# Mutational analysis of a minibinder against an outer membrane β-barrel protein

The target was an outer membrane protein β-barrel domain-containing protein from Idiomarinaceae, and the sequence used may represent a single domain. The binder was a 69-residue miniprotein with two helices joined by a loop.

Target sequence: MFIQARSLKYFLLLTILGFLNTTISANAFANDDDNILHGPNWRVLDISYATERDRDSDAKADVLNLRASLPVMAHGLFAVELNAGEITNGQNLGDMNAYQLNLMGGLRMAASDSADLFVLAGATRVEMETDSYNVGEHGFITQAGMRGRLNENLDISSYIQFSKTGGMSTSSWHGDVRYNLFERVDLYLGAGIYSRAWSGKIGFSLHF

Starting binder sequence: HMSRKTQKILFRILRLKVPYSGYPPDDDIDDEDEKEEKREILEEIQALEAELAESMAEDEAEDRRRRGQ

The two are predicted to dock like this:
């Protein structure tokens, strides 16, 4: 997230609402005996375009997002995420580029036959680039939530993210949907809510 | 050459300048809550710019000691 959030209380509220919403959605689709579902496929590459918009001002970012995950042993996860974006605002700042790399490891655990709980933690690096200089900072990032299949074609997830980079904290809630188009290709849609911004993503997920 | 302290301050300033730059000029803001939000960000930027100036002065003084001594 390249647009900063400064209020934690709305974060906690949105996190609770997002978690409750995911739980309700999973229950609404349960108990169809014709759908013998397995848990979500954690071997996936997501390629998406994201927009990030400040809620109160005209600041925005256009972001290329790449995310790859891989299951490790029975209950482990590894994930890499790359964001490359341009921040535009229409006011006296000029164009700015930003880049983020996240390296994360963690755990997954079955919550049901078709859904997993997960937690990821790791390192993050953010660089911001202007005409005059580059500055970068590193920090930590965590993600926690749930991912599950609603049917054989539909995968949803809901998670919270916390990061701290160069003394600045960011928290967010994210919801993702994957709809199967072809054998190994899904349509990928995502949304993120931050204390003063929101984001939307569209792209594809490749299973391997 | 910038010290790591100076780089950190600059990073924070840039992170705040992004949302700040998306607000209209003060004369065009009718909503008092929006004015207050803009002002709060500006105050934080100004505080960090003061820290930046101090940190850059410390960097320059250190460079002078290395060169002149």
């Amino acid at each position: 997230m390249f647009i900063q959030a400064r209020s934690l209380k709305y974060f906690l509220l949105l996190t609770i609402l997002g978690f409750l919403n995911t739980t309700i959605s999973a229950n609404a689709f349960a108990n169809d005996d014709d759908n013998i579902l397995h848990g979500p496929n954690w071997r996936v590459l997501d390629i998406s375009y994201a927009t990030e918009r400040d809620r109160d001002s005209d600041a925005k970012a256009d972001v290329l997002n790449l995310r790859a995950s891989l299951p490790v042993m029975a209950h482990g996860l590894f994930a890499v995420e790359l964001n490359a974006g341009e921040i535009t605002n229409g006011q006296n700042l000029g164009d700015m580029n930003a880049y983020q790399l996240n390296l994360m490891g963690g755990l997954r655990m079955a919550a049901s036959d078709s859904a997993d709980l997960f937690v990821l933690a790791g390192a993050t690096r953010v660089e911001m680039e202007t005409d005059s200089y580059n500055v970068g900072e590193h920090g930590f990032i965590t993600q926690a939530g749930m991912r599950g299949r609603l049917n054989e074609n539909l995968d949803i997830s809901s998670y919270i993210q916390f990061s701290k980079t160069g003394g600045m904290s960011t928290s967010s809630w994210h919801g993702d949907v994957r709809y199967n188009l072809f054998e190994r290709v899904d349509l990928y849609l995502g949304a993120g809510i931050y204390s003063r911004a929101w984001s939307g993503k569209i792209g594809f997920s490749l299973h391997f | 050459h910038m010290s790591r302290k100076t780089q950190k301050i600059l990073f924070r300033i840039l992170r705040l300048k992004v949302p700040y730059s998306g607000y209209p000029p003060d004369d065009d803001i009718d909503d008092e809550d929006e004015k207050e939000e803009k002002r709060e960000i500006l105050e934080e930027i100004q505080a960090l710019e003061a820290e930046l100036a101090e940190s850059m002065a410390e960097d320059e003084a250190e460079d002078r000691r290395r060169r002149g001594q």

The site combined a largely hydrophobic strand surface, including target M96, V126, M128, Y133 and V135, with loops bearing charged residues such as R6, D56 and R196. The binder's first helix lay across the strands, while its loop and second helix approached the charged region. All structures and outcomes described here were computed, so statements about binding express the quality of a modelled interface, untested by experiment. Each trial mutated the best design so far, termed the incumbent, and was compared with it.

## Trial 1: R15M/G22S

In the first helix, binder R15 rested against target M128 and M168, and binder G22 shared a backbone hydrogen bond with target D58. Replacing them with methionine and serine was predicted to diminish binding, and the starting design remained the incumbent. The variant could not be placed reliably on the target, so neither mutation could be singled out as the cause.

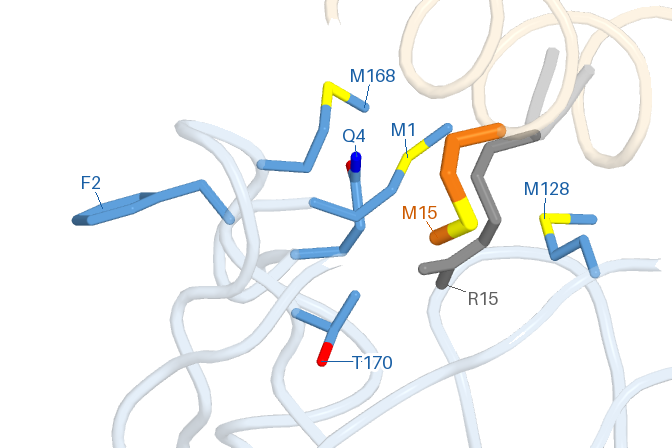
Binder R15M near target M128, M168 and T170, with the old side chain gray, the new one orange and target residues blue. The close-ups each come from a single predicted structure, whose polar contacts are dashed; the text counts only contacts that most of the models share.

## Trial 2: L14N/P19N/G22S

Three first-helix positions received polar side chains. Binder L14 had contacted target M96, M128, T130 and Y133, while the backbones of P19 and G22 bonded to target S57 and D58, respectively. The modelled interface improved, and this variant became the incumbent.

N14 stayed against target M128 and Y133 and hydrogen-bonded to the latter, N19 bonded to target Q4, and S22 replaced binder Y23 as the hydrogen-bond partner of target R196. The backbones of binder S21 and Y23 also gained bonds to target S57 and Q91. This reorganized polar network plausibly explained the gain, although individual contributions were not separable.

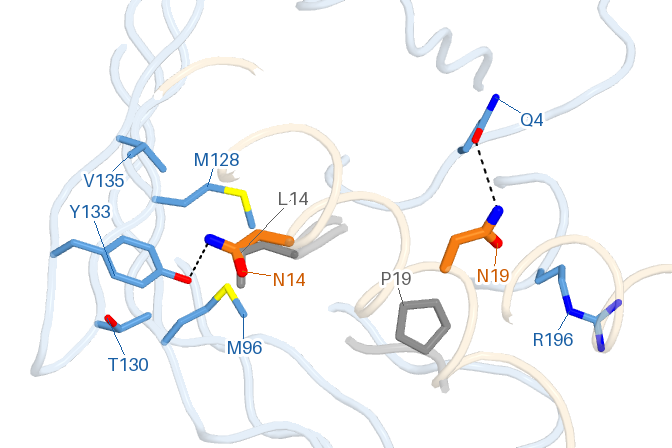
Binder L14N and P19N, shown with target Q4, M96, M128, Y133 and R196.

## Trial 3: K38I

Binder K38, in the second helix, donated a hydrogen bond to target Q91. With isoleucine there, computed binding went down sharply, and the mutation was discarded. I38 found no stable partner, and binder S21 shifted from target N89 to G90. The long, amine-tipped lysine probably helped position the binder against this loop, a role that a short hydrocarbon could not fill.

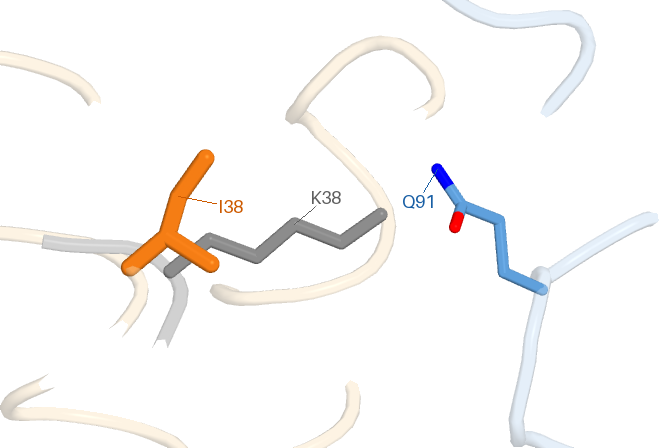
Binder K38I beside target Q91.

## Trial 4: N14Y/V18L

Two first-helix side chains were enlarged: N14, which contacted target M128 and bonded to Y133, and V18, which lay against target I87 and M96. The modelled interface deteriorated severely, leaving the incumbent in place. No dependable binding geometry emerged. The combined bulk may have disturbed the seating of the helix, but the effects of the two mutations could not be distinguished.

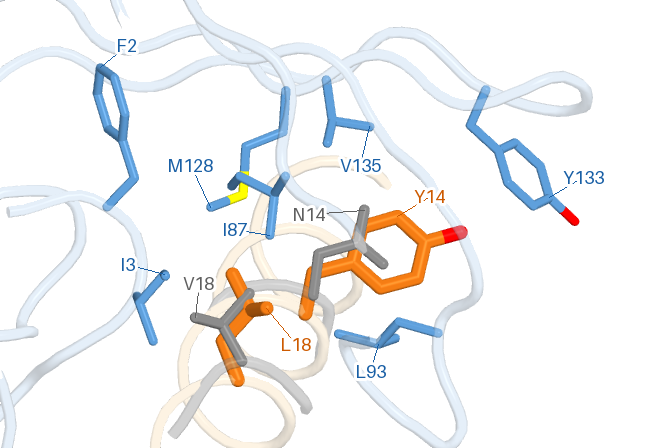
Binder N14Y/V18L among target I87, L93, M128, Y133 and V135.

## Trial 5: N14F

Binder N14, the hydrogen-bond partner of target Y133, was changed on its own to phenylalanine. This was predicted to diminish binding greatly, and asparagine was retained. The variant's position on the target was uncertain. Phenylalanine cannot reproduce the amide's hydrogen bond, and its added hydrophobic surface apparently offered no adequate compensation.

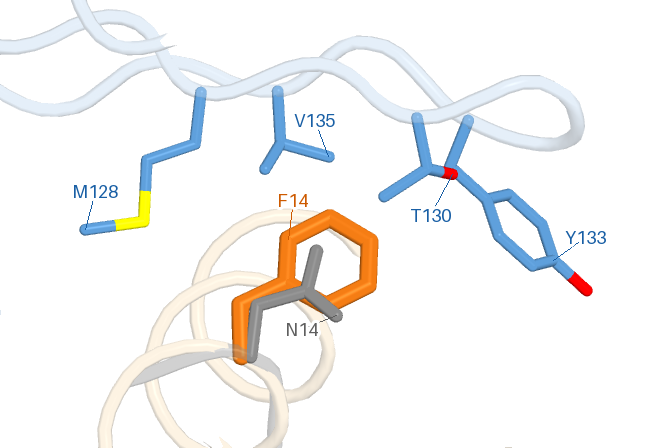
Binder N14F with target M128, T130, Y133 and V135.

## Trial 6: Q7L/S22N

Near opposite ends of the first helix, binder Q7 touched target V135 and binder S22 hydrogen-bonded to target R196. Computed binding went down steeply with leucine and asparagine at these positions, and the pair was dropped. The complex was too uncertain for contacts to be assigned. A longer side chain at position 22 might have misaligned the bond to R196, though Q7L could equally have been responsible.

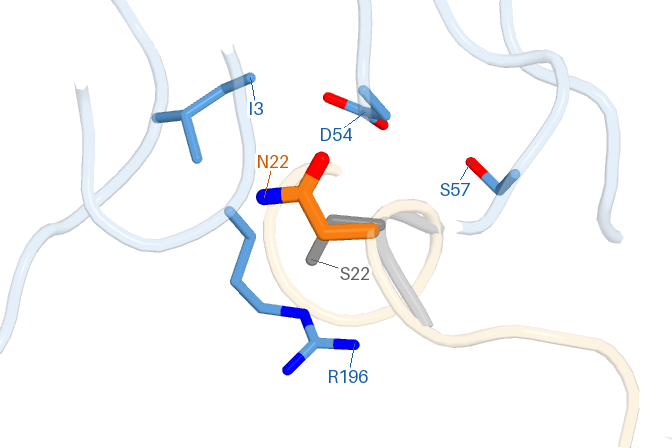
Binder S22N, overlaid on the earlier design's pose, near target D54, S57 and R196.

## Trial 7: F11L/E37R

Binder F11 sat among target V126, M128, V135, G136, E137 and T165, and E37 in the second helix formed a salt bridge with target R6. On their mutation to leucine and arginine, the modelled interface deteriorated greatly, and the incumbent stood. No reliable arrangement was found. Either change could have contributed, since leucine offers less surface than the ring and arginine would turn attraction to R6 into repulsion.

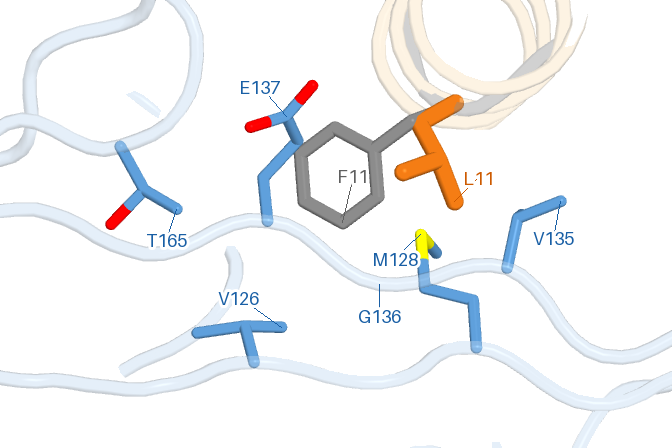
Binder F11L, superimposed on the earlier design's pose, amid target V126, M128, V135 and T165.

## Trial 8: L10M

Methionine replaced binder L10, a first-helix residue nestled against target Y133 and V135. The exchange was predicted to diminish binding substantially and was not kept. The model no longer settled on a trustworthy placement. Because both side chains are hydrophobic, the result suggested that leucine's branched shape and lower flexibility mattered here.

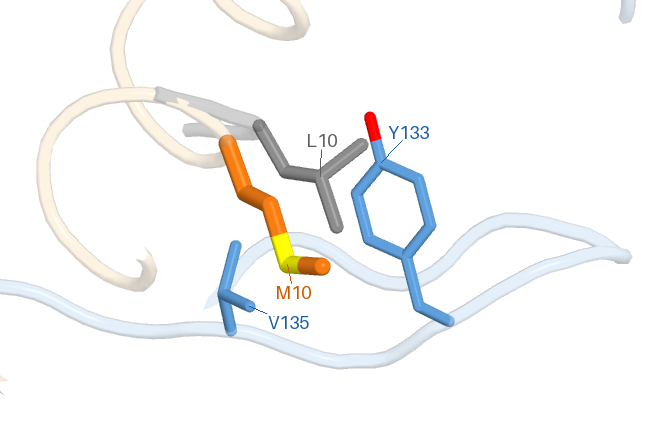
Binder L10M next to target Y133 and V135.

## Trial 9: R15M/E34D

In the incumbent, R15 contacted target M128 and M168 and hydrogen-bonded to T170. Binder E34, in the second helix, formed a salt bridge with target R196 while lying near the similarly charged D56. Computed binding went up with methionine and aspartate, and both were carried forward.

M15 gave up the hydrogen bond but remained against both target methionines, and D34 kept the salt bridge without the close approach to D56. A better hydrophobic match or reduced repulsion may have helped. R15M had also appeared in the unfavorable first trial, so its value may have depended on the surrounding sequence.

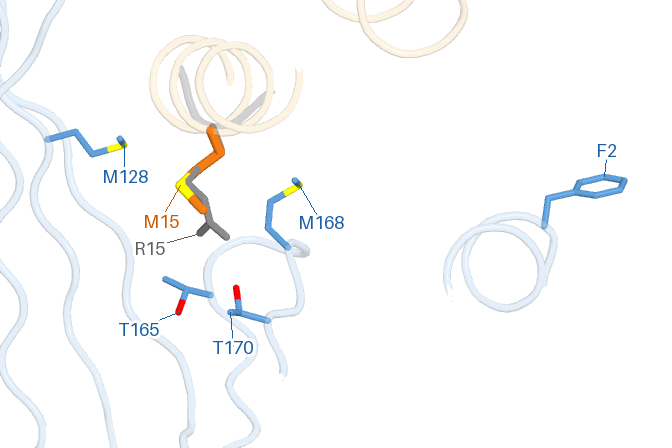
Binder R15M with target F2, M128, T165, M168 and T170.

## Trial 10: M56F

Binder M56, a second-helix residue with no persistent target contact, became phenylalanine. The modelled interface deteriorated, so methionine stayed. F56 likewise made no lasting contact, and the interactions at the interface did not explain the decline.

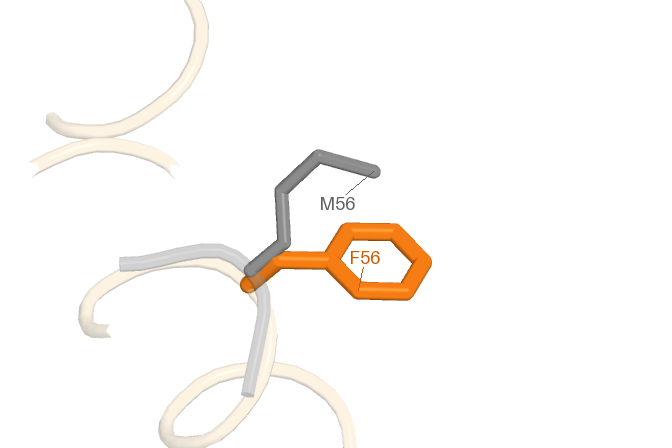
Binder M56F, with no target residue near enough to be drawn.

## Trial 11: L10Y/Y20I/P24K

In the first helix, binder L10 lay against target Y133 and V135, and Y20 against target L93, while P24 in the binder's loop touched target D56. Together, the three mutations were predicted to diminish binding severely, and none was adopted. The binder could not be positioned with confidence. Crowding at position 10, loss of the ring at 20 and a looser loop without proline were all possible causes.

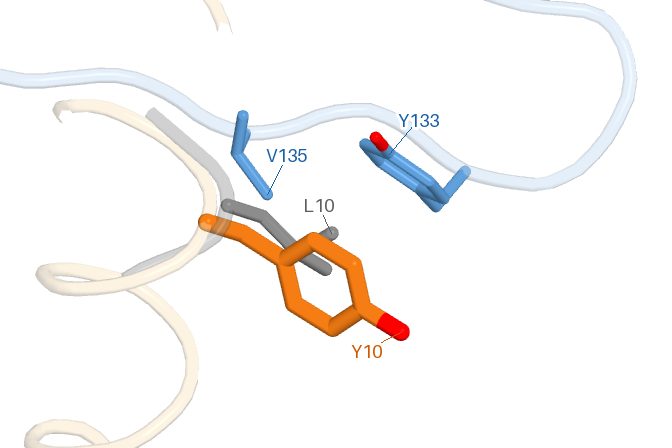
Binder L10Y alongside target Y133 and V135.

## Trial 12: S21F

Near the end of the first helix, binder S21 hydrogen-bonded to target N89 and, through its backbone, to S57. When phenylalanine took its place, computed binding went down markedly, and the incumbent was retained. The bound geometry was unresolved. Losing the hydroxyl and introducing a large ring probably suited this polar space between target loops poorly.

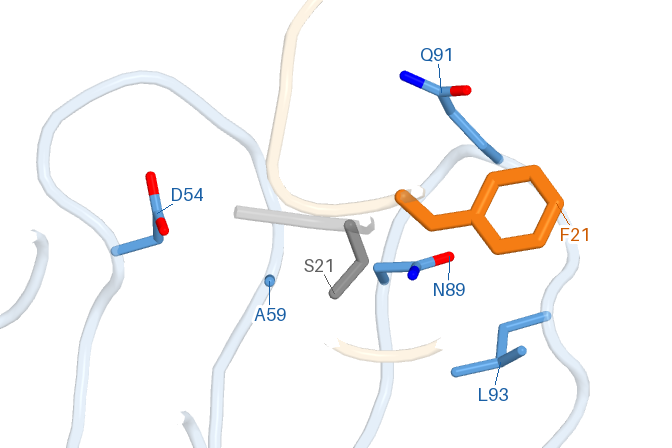
Binder S21F among target D54, A59, N89, Q91 and L93.

## Trial 13: F11V

Binder F11, whose ring covered the strand surface around target V126, M128 and V135, was mutated alone to valine. The modelled interface deteriorated drastically, and phenylalanine was kept. As with F11L/E37R, no credible placement was obtained. This isolated change supported an anchoring role for F11, since valine is probably too short to span the patch and is also less favorable in a helix.

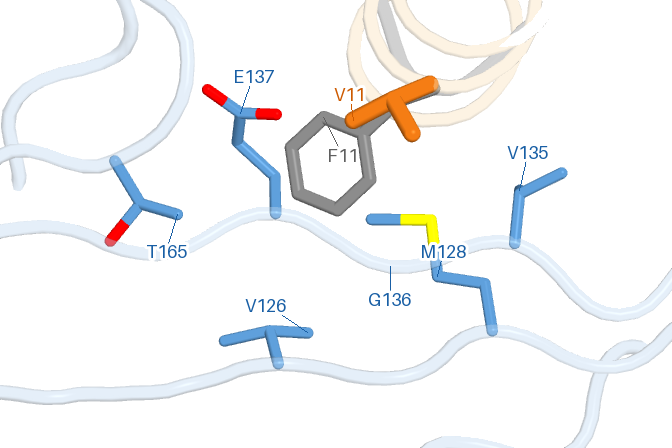
Binder F11V with target V126, M128, V135, G136, E137 and T165.

## Trial 14: E49Q

Binder E49, which had no steady partner on the target, was replaced by glutamine, removing a negative charge from the second helix. The mutation was predicted to boost binding and entered the incumbent. Q49 did not engage the target either. Elsewhere, binder P25 gained contact with target Q91, and binder D34 came close to the like charge of target D56. These mixed changes gave no clear explanation for the gain.

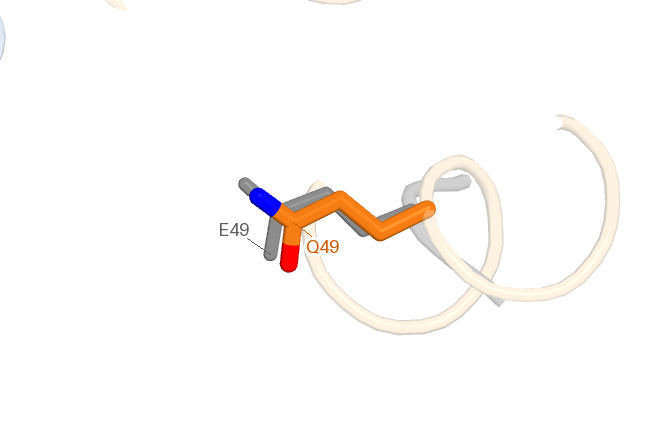
Binder E49Q, with no target residue within drawing distance.

## Trial 15: Q7Y/N19D

Binder Q7 rested on target V135, whereas N19 by now only grazed target Q4 and R6. With tyrosine and aspartate substituted, computed binding went down by a wide margin, and the variant was set aside.

Y7 kept the V135 contact and hydrogen-bonded to target R125 and the G136 backbone, while D19 brushed target Q4. However, binder R4, S21 and S22 lost hydrogen bonds to target G136, N89 and R196, respectively. The local gains appeared to be outweighed by losses at both ends of the helix.

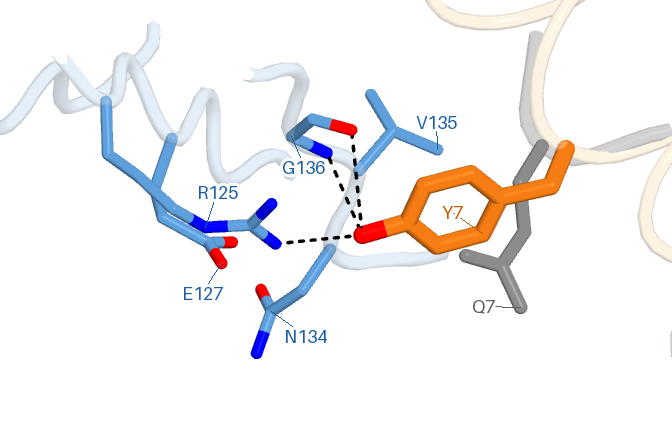
Binder Q7Y near target R125, V135 and G136.

## Trial 16: Q7N/N14Y/S21P

Before mutation, binder Q7 touched target V135, N14 met target M96 and M128 and bonded to Y133, and S21 bonded to target S57 and N89. The modelled interface deteriorated in the triple mutant, and the incumbent was unchanged.

N7 bonded to the target G136 backbone, while binder R4 lost both that bond and its salt bridge to target E137. Y14 spread over target L93, M96, M128 and V135 and bonded to T130, so a ring could be accommodated in this context. P21 touched target D54 and A59 but lacked serine's hydrogen bonds. The forfeited polar interactions probably cost more than the new contacts supplied.

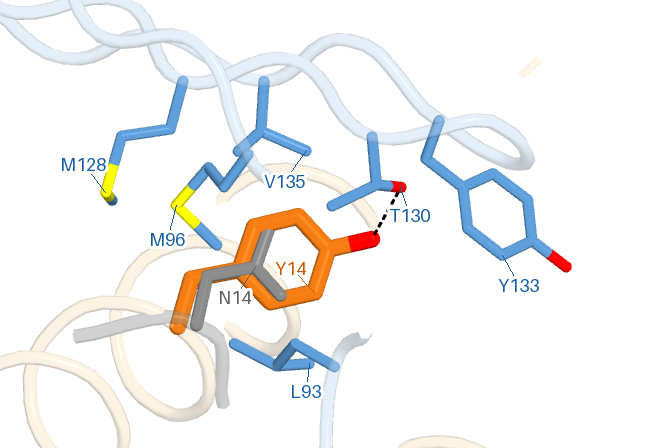
Binder N14Y amid target L93, M96, M128, T130, Y133 and V135.

## The resulting design and the target's preferences

The best design was the incumbent established in trial 14, carrying L14N/R15M/P19N/G22S/E34D/E49Q. Together these mutations were predicted to boost binding greatly over the starting design, and the interface was modelled with confidence.

Final binder sequence: HMSRKTQKILFRINMLKVNYSSYPPDDDIDDEDDKEEKREILEEIQALQAELAESMAEDEAEDRRRRGQ

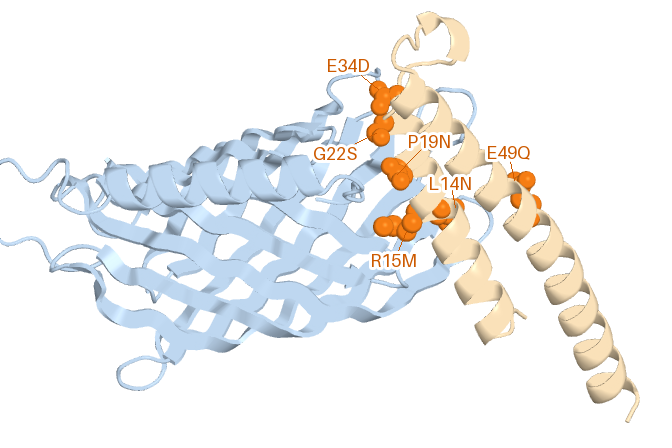
The whole final complex, with the target pale blue, the binder pale orange and side chains that differ from the start as orange spheres.

Against the target's strands, the predictions favored a hydrophobic helical face, with phenylalanine at binder position 11 over target V126, M128 and V135, and leucine at 10 against Y133 and V135. Binder M15, L16 and V18 extended this face, although their individual contributions were not isolated. At position 14, the preferred designs carried an asparagine able to hydrogen-bond to target Y133.

Around this core, the predictions favored polar partners: small hydroxyl-bearing serines at binder positions 21 and 22 for target N89 and R196, an acidic residue at 34 for R196, lysine at 38 for Q91, and arginine at 4 for G136 and E137. They argued against shrinking binder F11, reshaping L10, placing aromatic rings at 14 or 21, or making position 38 hydrophobic. They also disfavored variants that gained new contacts at the expense of the hydrogen bonds holding either end of the first helix.